User: How does a nanobody grip a surface made mostly of strand edges and small greasy side chains, with a polar loop at one end? That is the problem on Curlin associated repeat-containing protein from Dokdonia sinensis. The site runs along target strand residues N69 to I76, turns through the loop G77, E78, G79, N80, and returns along L81 to T86.
Target sequence: MIKIFMMVNMFLICSAVKAQTYIETETDEEQAVDASSSNGSPLSVNQIDLINLGFDLSPNPINQTLVGNKIFLTQIGEGNLLAVATQTNASEINLRQNGNENFANLQYRAKTAYTDIEQNGNRNTVFDLVNRPQLDVSLELQQNGDGLNFQRIGANNLTKSLKFNQGASTPTLIVRSVN
Starting nanobody: DVQLVESGGGLVQAGGSLRLSCAASGFTVSDYNMYWGRQAPGKGREWVSGISGGRGFTAYASSVKGRFTISRDNAKNTLYLQMNNLKPEDTALYYCVKSKGEGGIFIVRSNNFYYWGQGTQVTVSS

The predicted pose of the binder on its target:
């Protein structure tokens, strides 16, 4: 019990202090995504900038087919952890954790949520934290490597549908949507 | 005093069906996250399925997607696992687990389960 609580808190603290890639938009949509390099500061980005970083922002048609709230999980290895909370009309969460000490924290308050995540390697983390009850949100993410960190903090019309393949060239990527 | 009693296991041919039950006492099943786990001979313990407290969601290991269905009956304070299209690799001791606290975050950890029952054996012949 205590070890689980300490591990979760430690991951959150470590993610907050390490060099990260942030994406921020300054559109009229009251939302932003921070982007930074190892020595950079937050950058304001638009749809083209996200595509150039390797995101696929295409709307996900799967959201329209969802029925009920279901999770499908594969955990291979030791120390892998999934934490989930949903308040959605319909959701499907697919997670494959292949390796050791991978962590996923998925917190959705949304109209619908579709998530398809594969963590291949060790000590990879994903945080997907959305509070937009009127939005259909999706995330399709592959993490191939060790110590990779992906975070979506909030969602807007620019960041509601994300598809990304993460490797060692982008070890930490935080997509924070500002109102 | 919390108790969980599993039943419904047995010998079945591949392609067959079984329904497992977990009768709970000492707490209200619908208030807690509830889980099914299994352990096959010579393998580690494996999480199979879960159901959130309240009106949340159901969760499944990908290996049983479309074949197993978790449910609960609040009037009987009982958790169920309906297993269809059974395969020899489903052969295992099956057991149910209660979350420590009411509601909240649904947590699944690989190879680290809290056991509350003795389990019920499922054997699937080829």
What holds the starting design in place?

Expert: Everything here, poses and rankings alike, comes from a structure prediction model; nothing has been measured in an assay. Numbers count along each chain as shown, not by an antibody scheme.

In the starting model, the binder's CDR2 and nearby framework pair with one target strand: T58, Y60 and S62 make backbone hydrogen bonds to N69, I71 and L73, while F57 covers N69, I71, V84 and T86. CDR3 lies along the other strand. I105 and I107 sit against A83, F106 and V108 pair with the backbones of V84 and L82, and S110 and N111 reach the polar loop.

User: Start at that loop. N111, late in CDR3, can become a shorter polar residue: N111S. What happens?

Expert: The variant is predicted to bind more weakly, so the starting design remains the best design so far. The N111 side chain hydrogen-bonds to the backbone of target G77; S111 loses that and only grazes E78. F106 gains contact with I71, but this doesn't make up the difference. Serine's shorter reach is a likely reason.

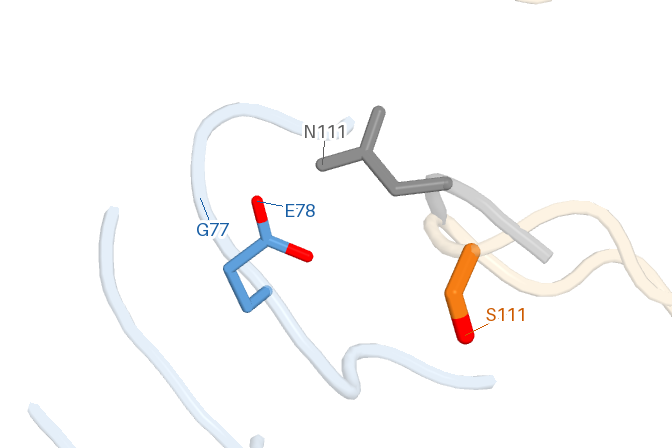
Close-up of N111S near target residues G77 and E78, with the old side chain gray, the new one orange and the target blue. These views use one predicted model apiece and draw its polar contacts as dashes; the discussion ignores those that don't recur across predictions.

User: Next, three mutations together: F57I in CDR2, with I105G and S110Y in CDR3. How does F57I/I105G/S110Y rank?

Expert: Far lower than the best design so far, which stays unchanged. The model finds no dependable placement for this variant, so its new contacts can't be read. What was at stake is clear: F57's broad hydrophobic cover, I105's contact with A83, and S110's hydrogen bonds around G77, G79 and N80. Glycine has no side chain to replace isoleucine's, which may contribute, but the three effects can't be separated.

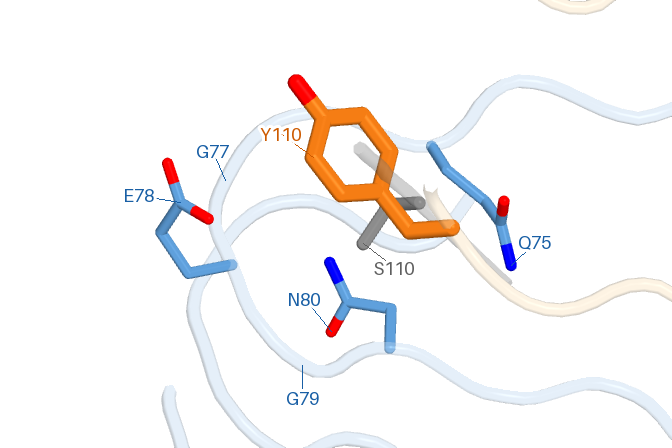
Close-up of S110Y near target residues Q75, G77, E78, G79 and N80.

User: And F57I/V108N/N111Y, which keeps the CDR2 mutation but changes two other CDR3 positions?

Expert: This is a much poorer predicted binder, and the starting design is still the one to beat. Again the pose is too uncertain to compare contacts. V108 originally rests on L73 and pairs with L82 through its backbone, so a polar asparagine may suit that greasy spot badly. The blame could equally lie with N111Y, F57I or the combination.

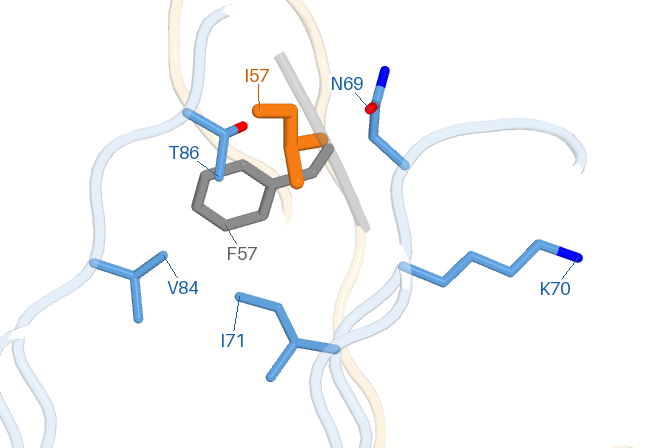
Close-up of F57I, laid onto the earlier design's pose, near target residues N69, K70, I71, V84 and T86.

User: What about adding bulk, with G56L and F57Y in CDR2 and R109W in CDR3?

Expert: G56L/F57Y/R109W is expected to hurt binding badly, and it isn't carried forward. Before the change, G56 only brushes N69, F57 covers the strand residues, and R109 lies against L81. Afterwards no reliable pose remains. Extra bulk at G56 and R109 may not fit, though nothing here isolates either mutation.

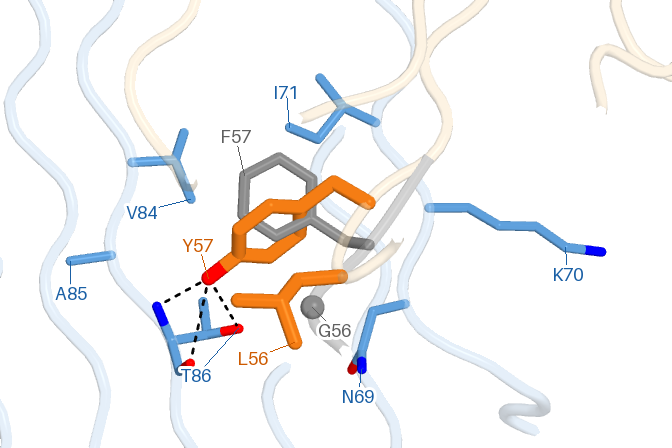
Close-up of F57Y and G56L near target residues N69, K70, I71, V84, A85 and T86.

User: Now F57I again, this time with N112R and Y115F near the end of CDR3. Does F57I/N112R/Y115F do any better or worse than the start?

Expert: It is predicted to bind more tightly and becomes the best design so far. I57 keeps N69 and I71 but gives up V84 and T86, while the pose shifts and F106 gains contact with I71. Positions 112 and 115 have no steady target contact before or after. The contacts don't show which mutation helps, but F57I is evidently tolerated in this company.

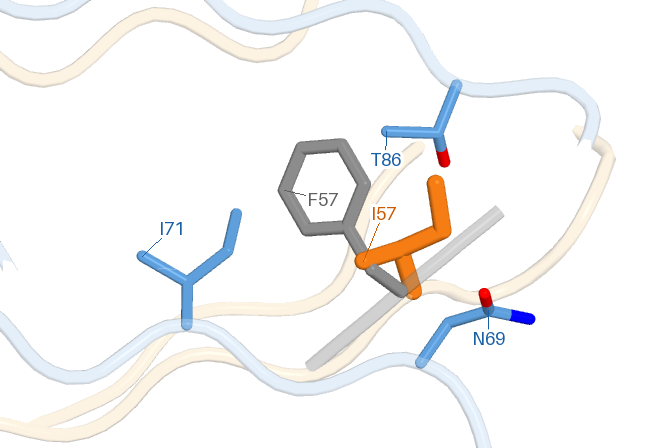
Close-up of F57I, with the old binder laid onto the new pose, near target residues N69, I71 and T86.

User: From that design, try a polar side chain at the start of the CDR3 contact: I105N.

Expert: The variant ranks far lower, so the best design so far stands. I105 rests on target A83; N105 instead hydrogen-bonds to target Q107, and the pose moves. A plausible reading is that one new polar contact doesn't repay the lost hydrophobic one.

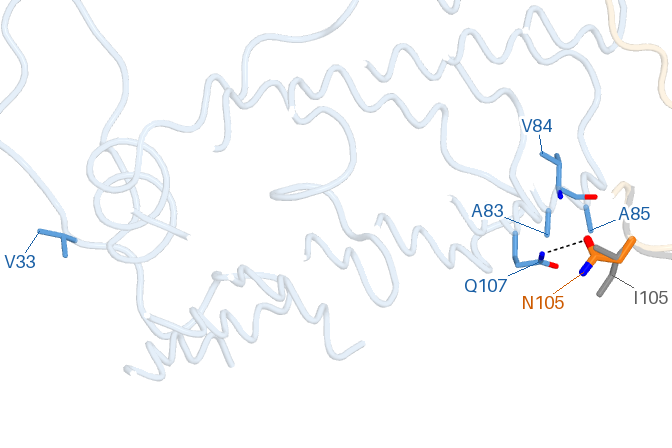
Close-up of I105N near target residues V33, A83, V84, A85 and Q107.

User: One residue along, F106W swaps one aromatic for a larger one. Is that an upgrade?

Expert: No, it is inferior by a wide margin in the predictions, and F106 stays. F106 sits against I71 while its backbone pairs with V84. With tryptophan the model no longer settles on a trustworthy pose, perhaps because the larger ring system doesn't fit.

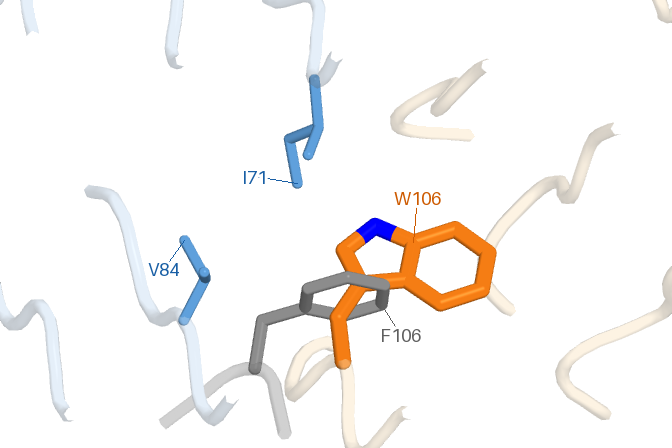
Close-up of F106W near target residues I71 and V84.

User: Back to the polar loop, where S110Q lengthens a side chain.

Expert: S110Q is a better predicted binder and is carried forward. S110 already touches E78 and N80 and hydrogen-bonds to N80. Q110 keeps the backbone pairing with N80, adds contact with Q75, and its side chain hydrogen-bonds to the backbones of Q75, G77, E78 and N80. The longer amide can probably satisfy more of this polar loop at once.

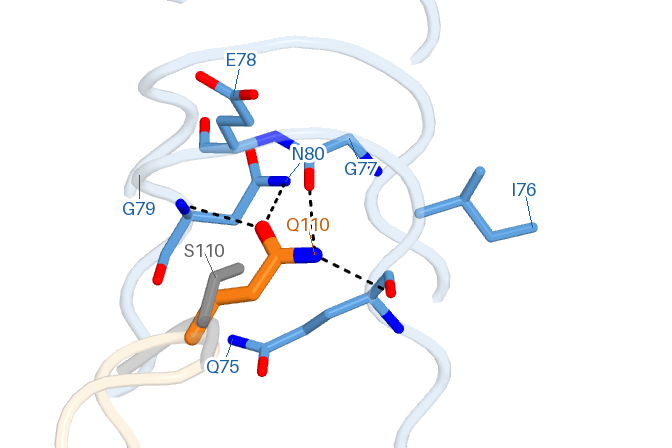
Close-up of S110Q near target residues Q75, I76, G77, E78, G79 and N80.

User: R55G removes a whole charged side chain from CDR2. What does that cost or gain?

Expert: It gains: the variant ranks higher and becomes the best design so far. That is surprising on contacts alone, because R55 hydrogen-bonds to the backbones of T86 and T88 and lies on Q87, all of which G55 loses. Contact between I57 and N69 goes too, as does one Q110 hydrogen bond, to the backbone of E78. The visible gain is a backbone hydrogen bond from G56 to N69, which hardly explains the result by itself.

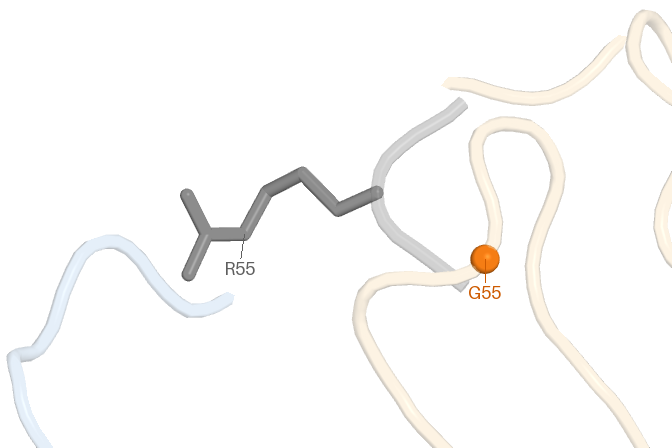
Close-up of R55G, with the old binder laid onto the new pose and no target residue close enough to be drawn.

User: Can the greasy CDR3 stretch be reshaped with I105L/F106I/I107V?

Expert: It is expected to hurt, and the best design so far is kept. L105 spreads from A83 onto V84 and A85, yet that wider contact brings no overall benefit. I106 keeps the backbone pairing with V84 but loses I71, and position 107 still only skims L81, L82 and A83. Losing the phenylalanine's reach to I71 may matter, though the three mutations aren't separated.

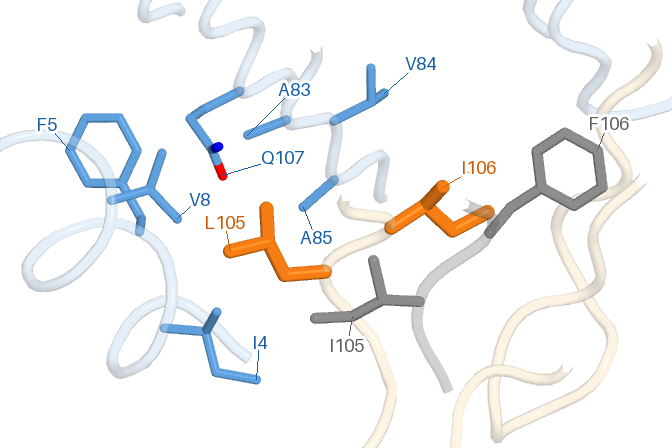
Close-up of I105L and F106I near target residues I4, F5, V8, A83, V84, A85 and Q107.

User: If I107 makes such light contact, does I107D matter?

Expert: Very much: it is predicted to bind far more weakly, and I107 is retained. D107 stays near L81 and L82 but loses A83, and the pose shifts. A negative charge beside hydrophobic leucines is a likely problem, even where contact is light.

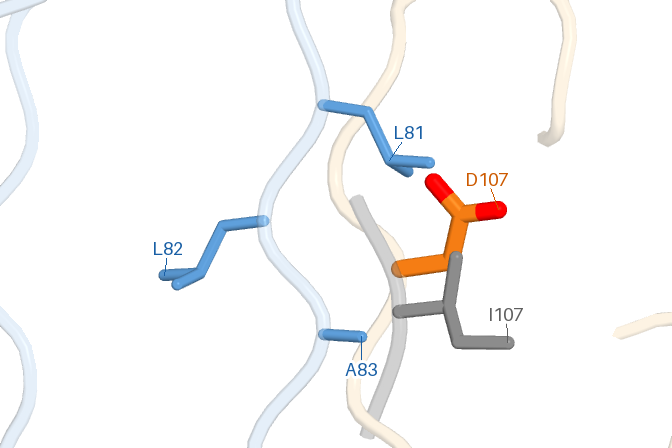
Close-up of I107D near target residues L81, L82 and A83.

User: Then leucines at two hydrophobic positions, plus a charge near the loop: I57L/F106L/N111D.

Expert: This variant ranks lower, so nothing changes in the best design so far. L57 covers N69 and V84 as well as I71. L106 gains V84 but loses I71, and D111 lightly meets G79 where N111 lightly met G77. More contact at position 57 doesn't rescue the set, and the contacts can't say which mutation does the harm.

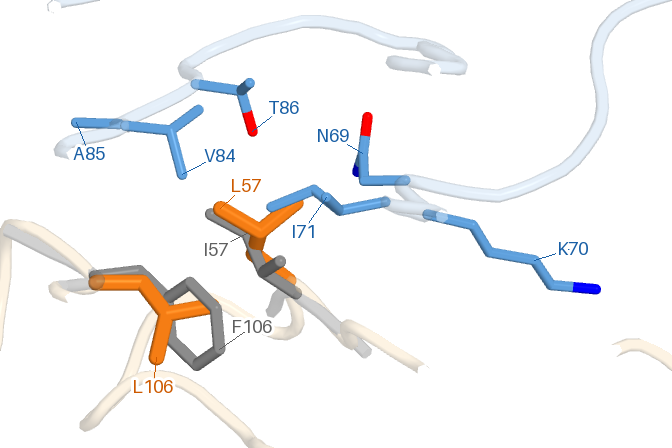
Close-up of I57L and F106L near target residues N69, K70, I71, V84, A85 and T86.

User: V108L is subtler, still hydrophobic but slightly larger. Does position 108 notice?

Expert: It does, and the variant is a far poorer predicted binder; V108 stays. Yet both residues rest on L73 and pair with the backbone of L82, so the listed contacts don't explain the drop. Leucine's extra bulk may be poorly accommodated, but that is only a guess.

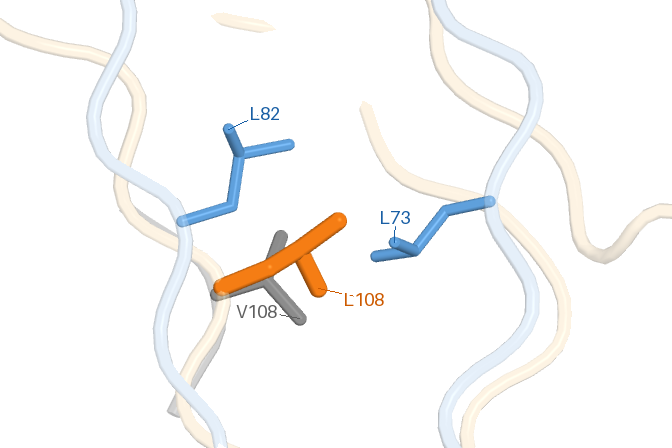
Close-up of V108L, with the old binder laid onto the new pose, near target residues L73 and L82.

User: What of T58S/I105M/Q110R, spread across CDR2 and CDR3?

Expert: It falls far behind the best design so far, which is kept. S58 preserves the backbone pairing with N69 and I71. M105 reaches A83, V84, A85 and Q107, and I107 gains A83. R110, however, keeps only Q75, losing every hydrogen bond Q110 made around the loop. That loss is the most visible candidate, not a proven cause.

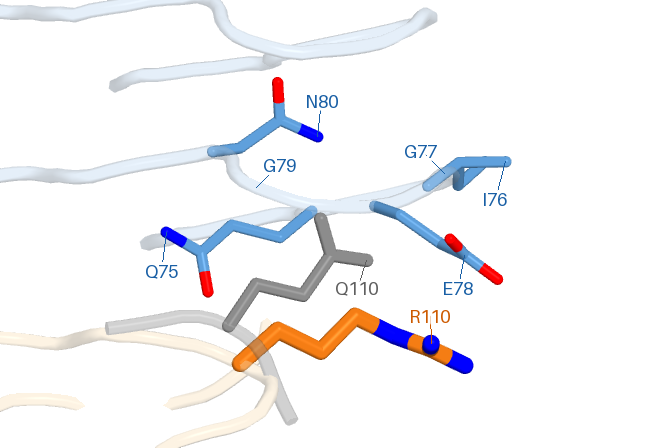
Close-up of Q110R near target residues Q75, I76, G77, E78, G79 and N80.

User: Does T58S alone tell us more?

Expert: It ranks about level with the best design so far, and T58 is kept. The pose shifts, but the backbone hydrogen bonds to N69 and I71 persist. Since that pairing doesn't depend on the side chain, the swap is plausibly neutral. T58S alone therefore doesn't account for the previous drop.

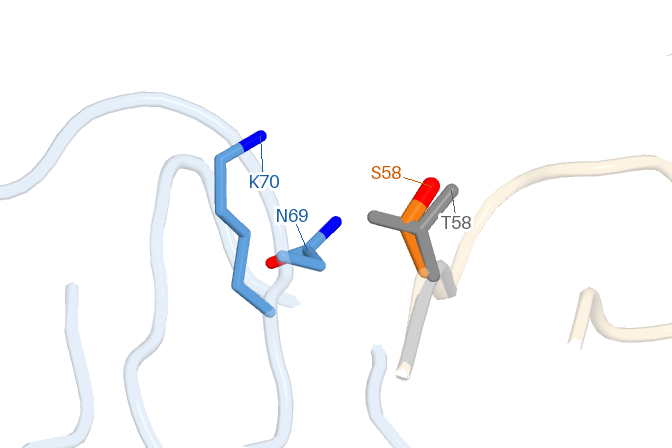
Close-up of T58S near target residues N69 and K70.

User: And its neighbor, A59S?

Expert: This one is predicted to bind more weakly, so A59 remains. Both side chains touch I71, so the contact list shows no loss. Serine's polar hydroxyl may simply suit that hydrophobic neighbor less well than alanine's methyl.

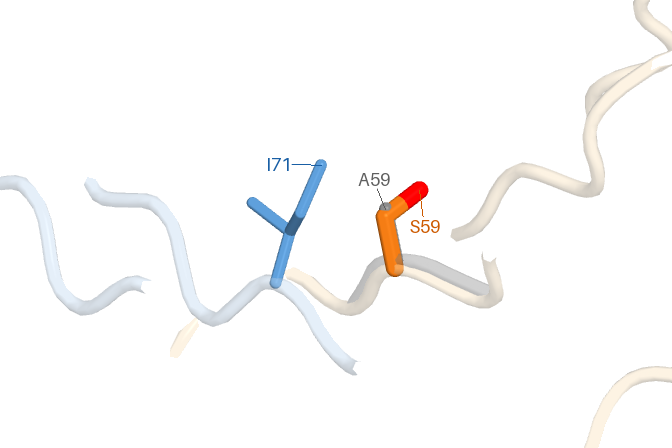
Close-up of A59S near target residue I71.

User: Which design finishes on top?

Expert: The one carrying R55G/F57I/S110Q/N112R/Y115F. It is predicted to bind far more tightly than the start, with a confidently modelled interface, though whether it really binds is unknown.
Final design: DVQLVESGGGLVQAGGSLRLSCAASGFTVSDYNMYWGRQAPGKGREWVSGISGGGGITAYASSVKGRFTISRDNAKNTLYLQMNNLKPEDTALYYCVKSKGEGGIFIVRQNRFYFWGQGTQVTVSS

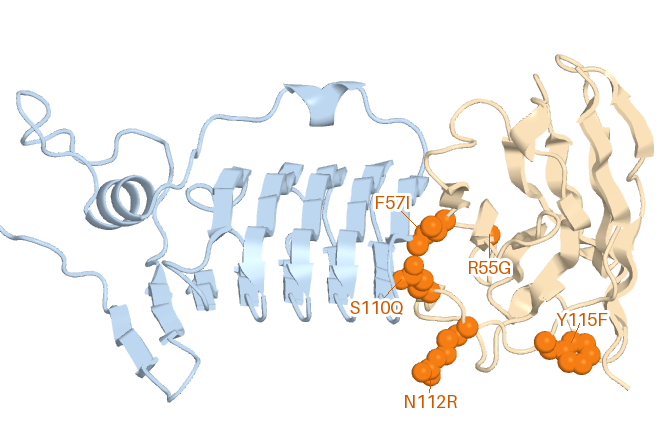
The whole final complex, target pale blue and binder pale orange, with the side chains that differ from the start as orange spheres.

User: So what does this target want from a binder?

Expert: The predictions favor two strand-pairing segments with well-matched side chains. In CDR2 and the framework after it, T58, Y60 and S62 pair with N69, I71 and L73. Threonine or serine serves at 58, while small, nonpolar alanine is preferred at 59. Isoleucine works at 57 within the winning combination, and glycine beats arginine at 55 despite making fewer contacts.

In CDR3, the predictions favor keeping I105 against A83, F106 against I71, I107 near the leucines and V108 on L73. Polar I105N and charged I107D fare badly alone, but so do the hydrophobic swaps F106W and V108L, so greasiness isn't enough: size and shape appear to matter too. At the loop, glutamine at 110 is favored over serine, because a long, neutral, polar side chain can meet several backbone groups. Arginine and tyrosine there appear only in losing combinations, so the case against them is weaker.

The broader caution is that contact counting misleads here. R55G ranks higher while losing contacts, and V108L falls far while keeping them.